Scientist: The target is a pyridoxamine 5'-phosphate oxidase N-terminal domain-containing protein from Actinomycetes: MSRLDLLDDPAYLAFWRARHLCTVSTPRPDGTLHVTPMGIVLDADRAFAWGITSRTSVKARNIAAYDEGAPVAVCQIDGRHWASLEGVARVLDDPESVREAEERYAVRYKVPRANPQRVALRITLSRVLGRAPEEH

The starting binder is a nanobody: DVQLVESGGGLVQAGGSLRLSCAASGFTFSKYMMYWGRQAPGKGREWVSGIFSDGSYSAYAKSVKGRFTISRDNAKNTLYLQMNNLKPEDTALYYCARDGTSYSGGSYWGQGTQVTVSS

Modelled complex:
């Protein structure tokens, strides 16, 4: 069974298209966990997930401290339904990556406010899990 | 200096197979996630497949899943792409890339190797 099989499941994808905020766990430099809410957008075609934040945020600094990429986890919950993503995150500040992340965020959530400190979080997924609502 | 040198491209009939290789030097290969991308004439760059630094996971674009297999040999600093059941739409310049680090900008890429699939 592939760890990414749910990326082919229409109900799982619909759950990620519907508007839900997520929690994101990032490792501090000492390896302990930091958890905060943020919007995350699944990019199933490339097995990525995207987020936006400020470069000064704790989560961005945690991720940037890991030269080879930071292990992260994402979770969204809606009652008894839930989905999680696991993978390795990087912080990207090139204009093309930030624009892509902002555009994907805008589709799932809303057009983000202008932020000169905006950076993209890109997660390369290694495992996806969950129990999404059935699609009819 | 980071160097990525692709080889193994060529002309092949539809339904055929090719195996691409990418020789890496100038960095600790085993510490980096690697990927293959491709660019067809007149189109943007397309991510094809990626593999974690230890080879524990691989991911594929939907257009190649089931036909292509990425692998790596960390002892030889080499990344591979086995391409089976090739289609004309697979015609492209194929390049290997080392994934970037945070704030490093984009990935480092090789010069690429041409794959041409005739019908």
């Amino acid at each position: 069974m592939s760890r990414l099989d749910l990326l082919d499941d229409p109900a799982y994808l619909a759950f990620w298209r519907a508007r839900h905020l997520c929690t994101v766990s990032t490792p501090r430099p000492d390896g302990t966990l930091h958890v905060t809410p943020m919007g995350i957008v699944l990019d199933a075609d490339r097995a990525f997930a995207w987020g936006i934040t400020s470069r000064t945020s704790v989560k961005a600094r945690n991720i940037a401290a890991y030269d080879e990429g930071a292990p992260v986890a994402v979770c969204q919950i809606d009652g008894r339904h839930w989905a999680s993503l696991e993978g390795v995150a990087r912080v990207l500040d090139d204009p093309e990556s930030v624009r892509e992340a902002e555009e994907r965020y805008a589709v799932r959530y809303k057009v983000p406010r202008a932020n000169p400190q905006r950076v993209a979080l890109r997660i390369t997924l290694s495992r996806v899990l969950g129990r999404a609502p059935e699609e009819h | 200096d980071v160097q990525l040198v692709e080889s193994g491209g060529g002309l092949v009939q539809a339904g055929g197979s090719l195996r691409l290789s990418c020789a890496a030097s100038g960095f600790t290969f085993s510490k980096y996630m690697m990927y293959w991308g491709r660019q067809a004439p007149g189109k943007g760059r397309e991510w094809v497949s990626g593999i974690f630094s230890d080879g524990s996971y691989s991911a594929y674009a939907k257009s190649v899943k089931g036909r292509f297999t990425i692998s790596r040999d960390n002892a030889k600093n080499t990344l591979y792409l086995q391409m089976n059941n090739l289609k004309p739409e697979d015609t492209a310049l194929y390049y290997c890339a080392r994934d970037g680090t945070s704030y490093s900008g984009g990935s480092y890429w090789g010069q690429g190797t041409q794959v041409t699939v005739s019908s």

Where do they meet?

Colleague: On target strands carrying Val88, Arg90, Val91, Arg122, Thr124 and Ser126, and on nearby loops and helices. The binder's CDR2 lies by Ser126, and its CDR3 runs along Arg90 and Val91. Numbering is sequential in each chain, not an antibody scheme. All structures and effects here are a model's predictions, likely but not verified by measurement.

Scientist: What does K31H do in CDR1?

Colleague: It is predicted to bind worse than the start. The binder's Lys31 rests against the target's Glu68. Histidine is shorter and mostly neutral, so it may suit that acid less, though the variant cannot be placed reliably. Lysine stays.

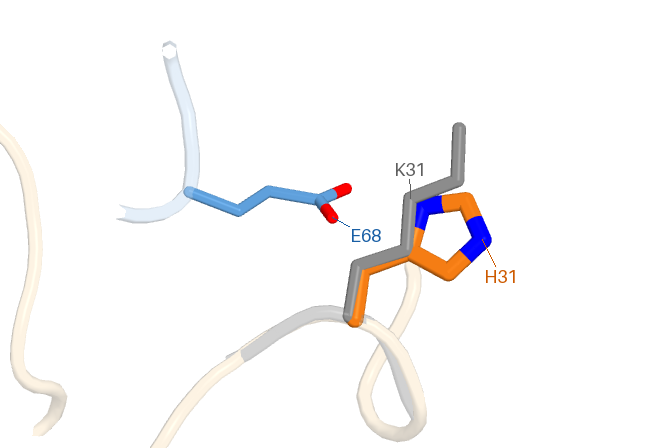
K31H overlaid on the earlier pose near Glu68, with the old side chain gray, the new orange and target residues blue. In every panel, a dashed line is a polar contact in that particular model; some don't hold up in repeat predictions, and the text doesn't count them.

Scientist: And M33Y, in the same loop?

Colleague: That variant is predicted to bind better, and becomes the working design. Met33 lies against the target's Thr124. Tyrosine keeps that contact and also reaches Phe48, so its broad ring probably covers this patch more fully.

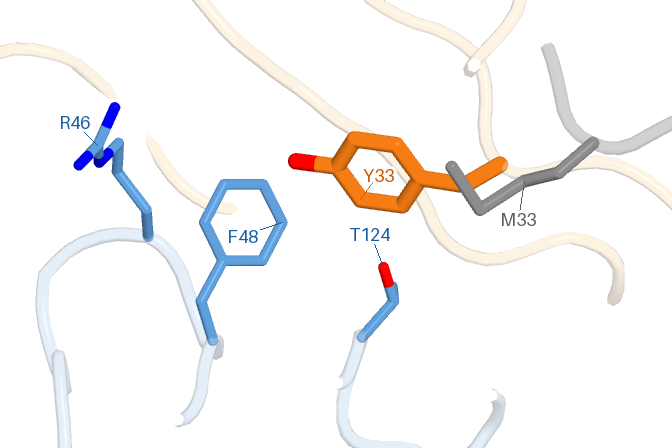
M33Y beside the target's Arg46, Phe48 and Thr124.

Scientist: What about S107D in CDR3?

Colleague: It is predicted to bind far more weakly, so we keep serine. Ser107 has no lasting contact with the target, and the aspartate variant finds no dependable pose. The contacts don't explain the loss.

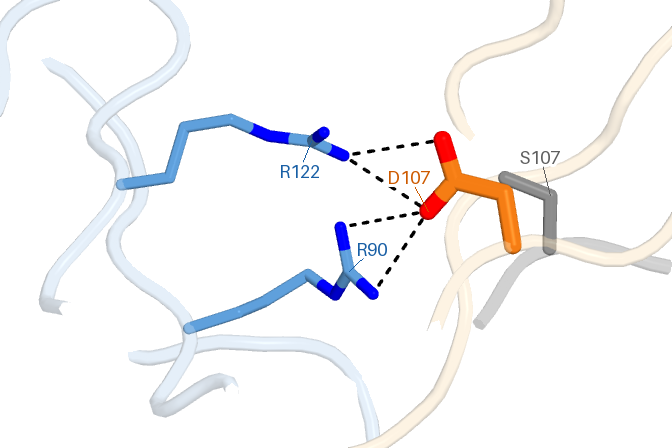
S107D with the target's Arg90 and Arg122.

Scientist: How does Y32R fare in CDR1?

Colleague: With arginine the nanobody is predicted to bind worse, so Tyr32 remains. The tyrosine has no consistent target partner here and the variant's placement is uncertain, which leaves the cause open.

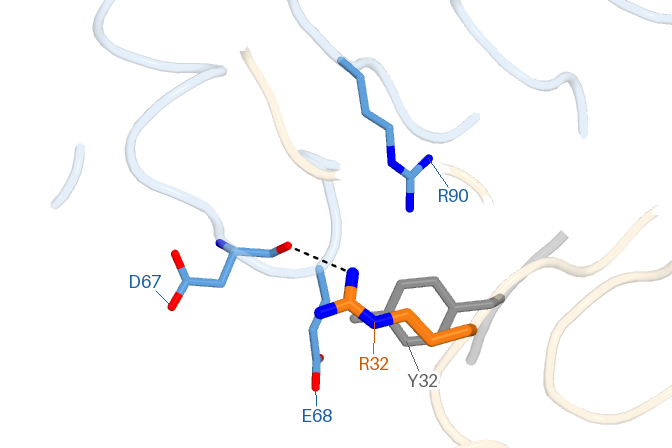
Y32R near the target's Asp67, Glu68 and Arg90.

Scientist: Suppose CDR2 and CDR3 change together, with F52S+S53A+D99L?

Colleague: The combination is predicted to bind more weakly and is dropped. In the working design, Phe52 covers the target's Thr124 and Ser126, Ser53 has no regular partner, and Asp99 forms salt bridges with the target's Arg90 and Arg122. Losing the ring or the charge could matter, but the pose is unresolved and no single mutation can be blamed.

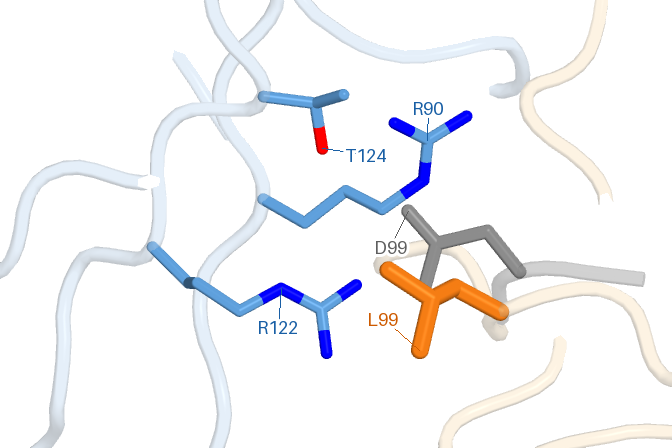
D99L overlaid on the earlier pose, with the target's Arg90, Arg122 and Thr124.

Scientist: And F52I alone?

Colleague: This one is predicted to bind more tightly, and is carried forward. Isoleucine touches the target's Leu4 in place of Thr124 and Ser126. Meanwhile the binder gains hydrogen bonds from Tyr33 to the target's Arg46 backbone and from Asp99 to Thr124. The smaller hydrophobic side chain may let these neighbours settle in.

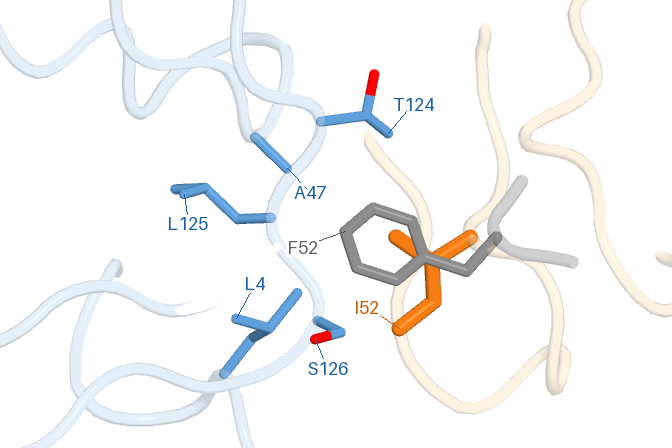
F52I among the target's Leu4, Ala47, Thr124, Leu125 and Ser126.

Scientist: Back in CDR1, what does Y33D do?

Colleague: It is predicted to bind far worse, so tyrosine stays. No trustworthy pose emerges, but a short, charged aspartate seems unlikely to replace a ring that covers the target's Phe48 and Thr124 while bonding to the Arg46 backbone.

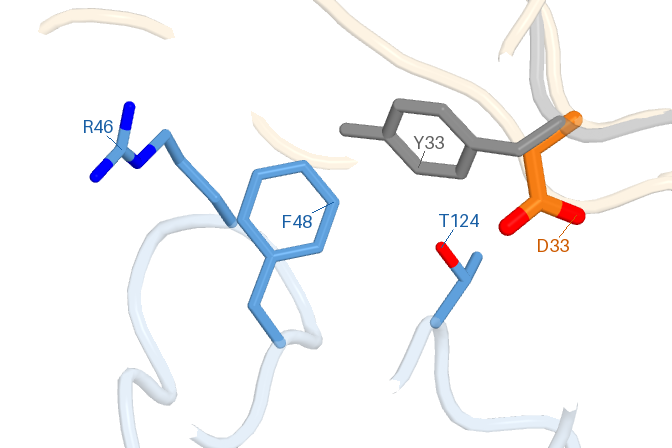
Y33D overlaid on the earlier pose, with the target's Arg46, Phe48 and Thr124.

Scientist: What about Y33H+Y57M+G100E, one mutation in each CDR?

Colleague: That variant is predicted to bind much more weakly, and none of it is kept. It alters Tyr33, with the contacts just described; Tyr57, which lies against the target's Leu4, Leu7 and Ala47; and Gly100, whose backbone bonds to the target's Arg90. Without a clear pose, any of them could be responsible.

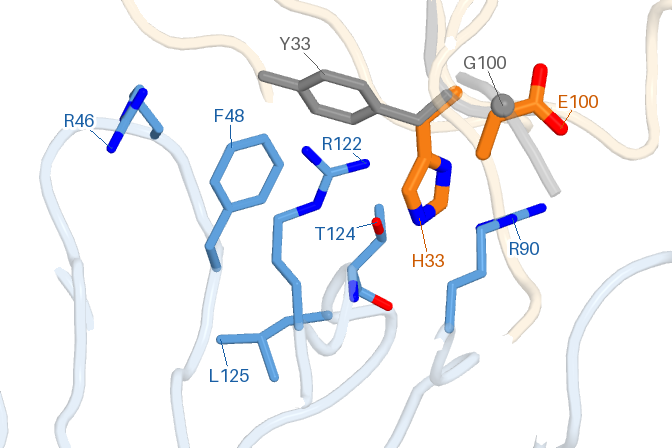
Y33H and G100E overlaid on the earlier pose, with target residues including Phe48, Arg90 and Thr124.

Scientist: How does D99E compare?

Colleague: Glutamate is predicted to bind better, and joins the working design. It keeps aspartate's packing and salt bridge with the target's Arg90 and the hydrogen bond to Thr124, but lacks the bridge to Arg122 in this pose. The extra carbon may ease the geometry, though the contacts alone don't account for the gain.

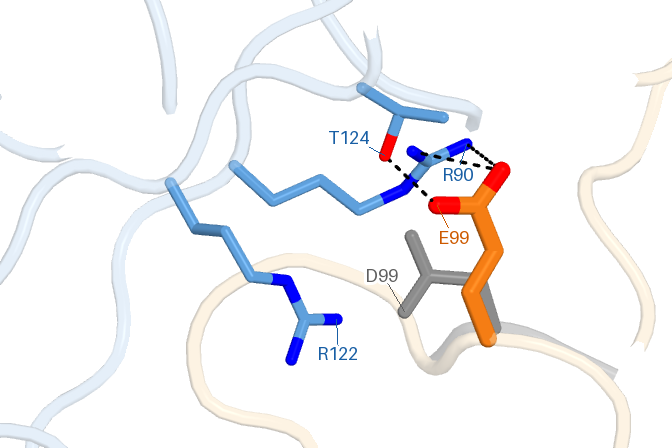
D99E with the target's Arg90, Arg122 and Thr124.

Scientist: And S102I, further along CDR3?

Colleague: It is predicted to bind far worse, and serine is retained. Ser102 sits against the target's Ala64 and Val91 and hydrogen-bonds to the Val91 backbone. Isoleucine has no hydroxyl for that bond and may crowd the spot, although its position is uncertain.

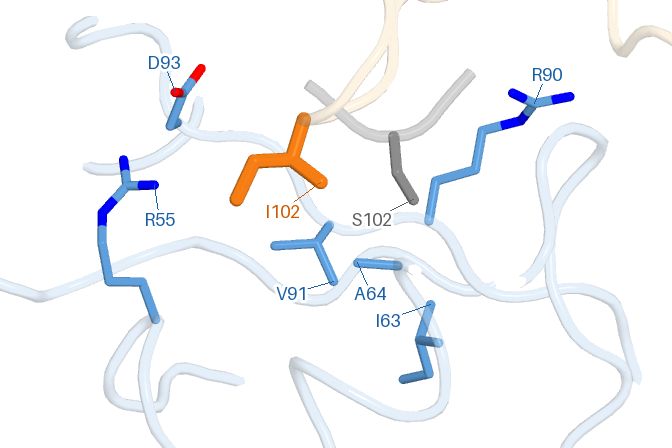
S102I with target residues including Ala64, Arg90 and Val91.

Scientist: What happens with I52Y+Y57T+S107D?

Colleague: The nanobody is predicted to bind more tightly, making this the working design. The pose shifts. Tyr52 trades isoleucine's contact with the target's Leu4 for packing on Val88, Thr124, Leu125 and Ser126, and hydrogen-bonds to the backbones of Val88 and Thr124. Thr57 keeps the target's Leu4, gives up Leu7, Ala47 and a hydrogen bond to Asp8, and now touches Ser126 and bonds to its backbone. Asp107 forms a salt bridge with the target's Arg122.

Elsewhere, the binder's Lys31 and Tyr32 meet Glu68 and its Lys65 pairs with Asp8, while its Tyr33 lets go of Arg46 and Phe48 and its Ala59 leaves Arg46. The credit belongs to the set. Since S107D alone is very harmful in the earlier design, its value apparently depends on its surroundings.

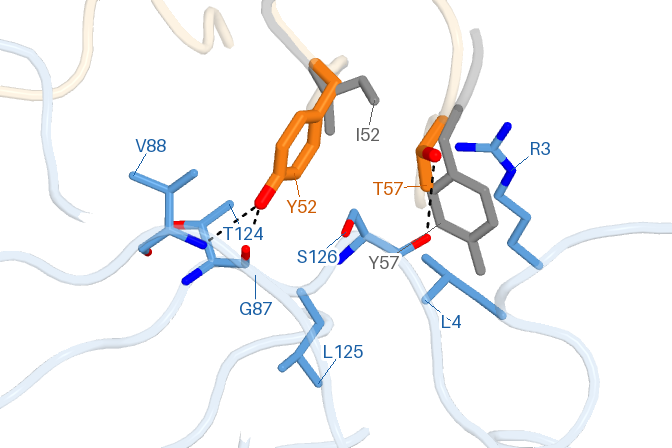
Y57T and I52Y, with the old binder overlaid on the new pose, near target residues including Leu4, Val88, Thr124 and Ser126.

Scientist: What if T57Y restores that tyrosine alone?

Colleague: Then it is predicted to bind far more weakly, so Thr57 stays. Tyrosine touches the target's Arg3 and Ser126 and hydrogen-bonds to Arg3, but the Leu4 contact and the Ser126 backbone bond disappear. The binder's Tyr52 also loses its bonds to the target backbone and its packing on Thr124. Threonine probably leaves room for Tyr52 to seat itself.

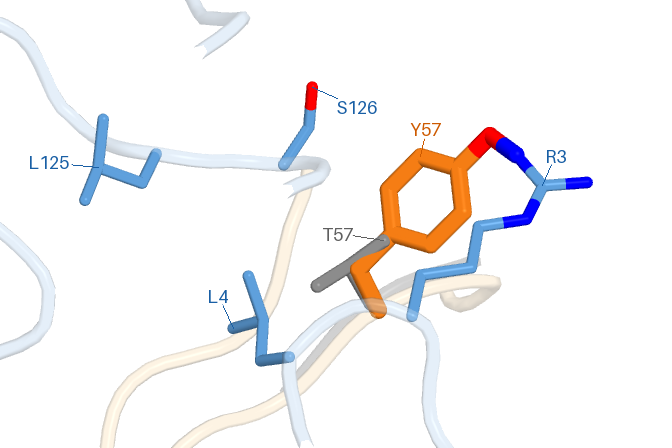
T57Y with the target's Arg3, Leu4, Leu125 and Ser126.

Scientist: What does G100Y do in CDR3?

Colleague: That variant is predicted to bind much worse and is set aside. Gly100 bonds to the target's Arg90 through its backbone. The variant has no settled pose, but a large side chain could disturb the loop shape behind that bond.

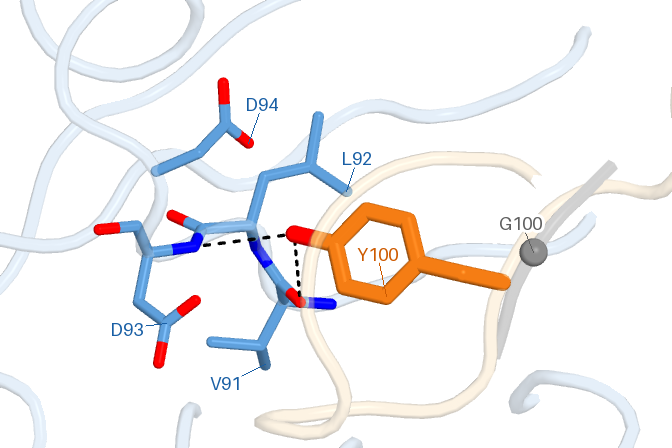
G100Y with the target's Val91, Leu92, Asp93 and Asp94.

Scientist: And G100H?

Colleague: Histidine too is predicted to bind far worse, so glycine remains. Again no reliable arrangement replaces the one bonded to the target's Arg90. The loop may need glycine's small size or its unusual backbone freedom.

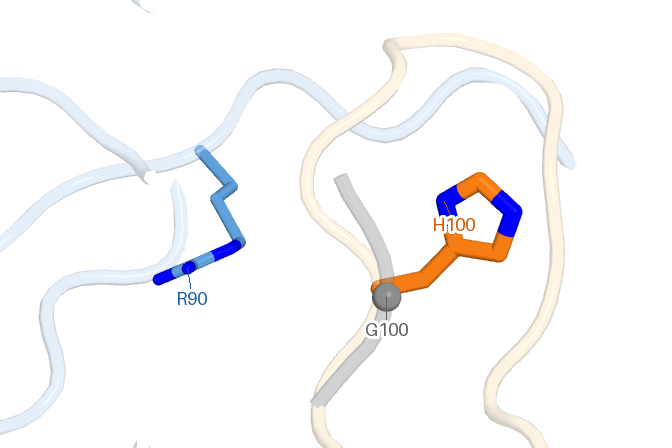
G100H overlaid on the earlier pose beside the target's Arg90.

Scientist: How about S56I+S58M+Y103E, across CDR2 and CDR3?

Colleague: It is predicted to bind much more weakly and is not kept. Ser56 and Ser58 only graze the target's Arg3 and Leu4, respectively. Tyr103 spreads over the target's Ala64, Val91, Asp93 and Val119, pairing backbone to backbone with Val91. Replacing that ring with an acid near Asp93 is a plausible cause, but the pose is unclear and the mutations aren't separated.

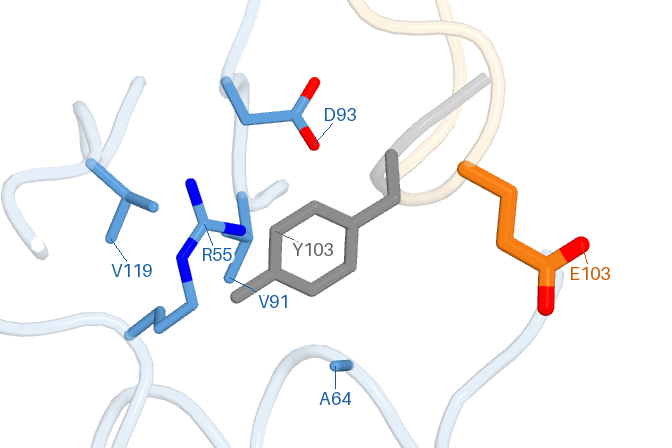
Y103E with the target's Arg55, Ala64, Val91, Asp93 and Val119.

Scientist: What does E99V do?

Colleague: It is predicted to bind about equally well, and Glu99 stays. In the working design, glutamate now bridges to both Arg90 and Arg122 of the target and hydrogen-bonds to Thr124. Valine keeps only the packing on Arg90. Those polar bonds may therefore add little overall, perhaps because charged groups must shed water to form them.

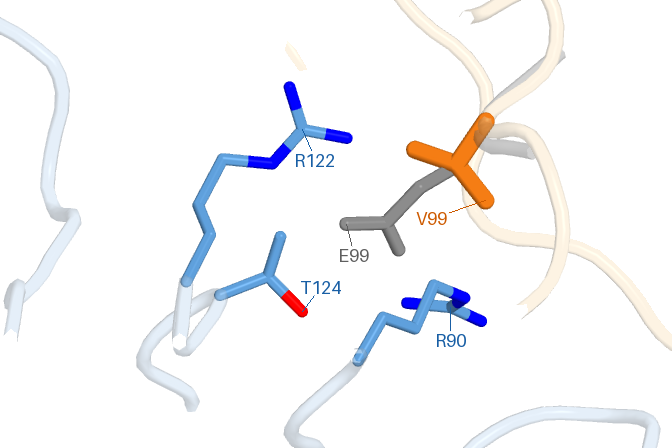
E99V with the target's Arg90, Arg122 and Thr124.

Scientist: Which design comes out best overall?

Colleague: The one carrying M33Y+F52Y+Y57T+D99E+S107D, which is predicted to bind far better than the start, with a confidently modelled interface: DVQLVESGGGLVQAGGSLRLSCAASGFTFSKYYMYWGRQAPGKGREWVSGIYSDGSTSAYAKSVKGRFTISRDNAKNTLYLQMNNLKPEDTALYYCAREGTSYSGGDYWGQGTQVTVSS

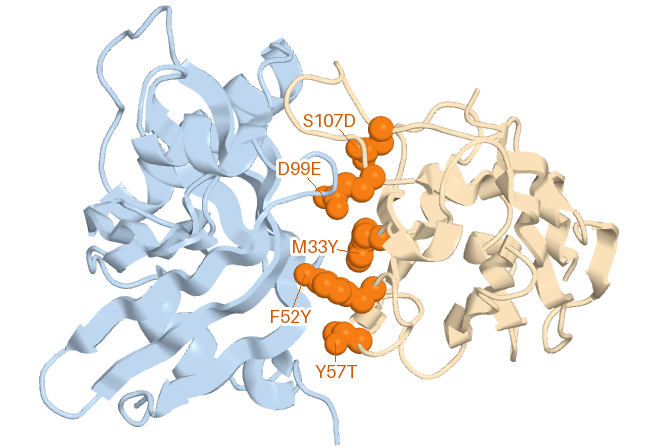
The whole final complex, with the target pale blue, the binder pale orange and side chains that differ from the start as orange spheres.

Scientist: So what does this target want from a binder?

Colleague: The predictions favor hydrogen bonds to the backbone of its strands, with close packing around them. In CDR2, that means Tyr52 against the target's Val88 and Thr124, beside a small Thr57 bonded to Ser126. In CDR3, it means Gly100 at the target's Arg90, with a small, polar Ser102 and probably an aromatic Tyr103 at Val91. CDR1 does best with lysine at 31 and tyrosines at 32 and 33.

Acids facing the target's arginines are less decisive: position 99 takes glutamate or valine, and Asp107 is favored only in combination with Tyr52 and Thr57. The predictions argue most strongly against rings at 100, isoleucine at 102, aspartate at 33, and a tyrosine at 57 alongside Tyr52.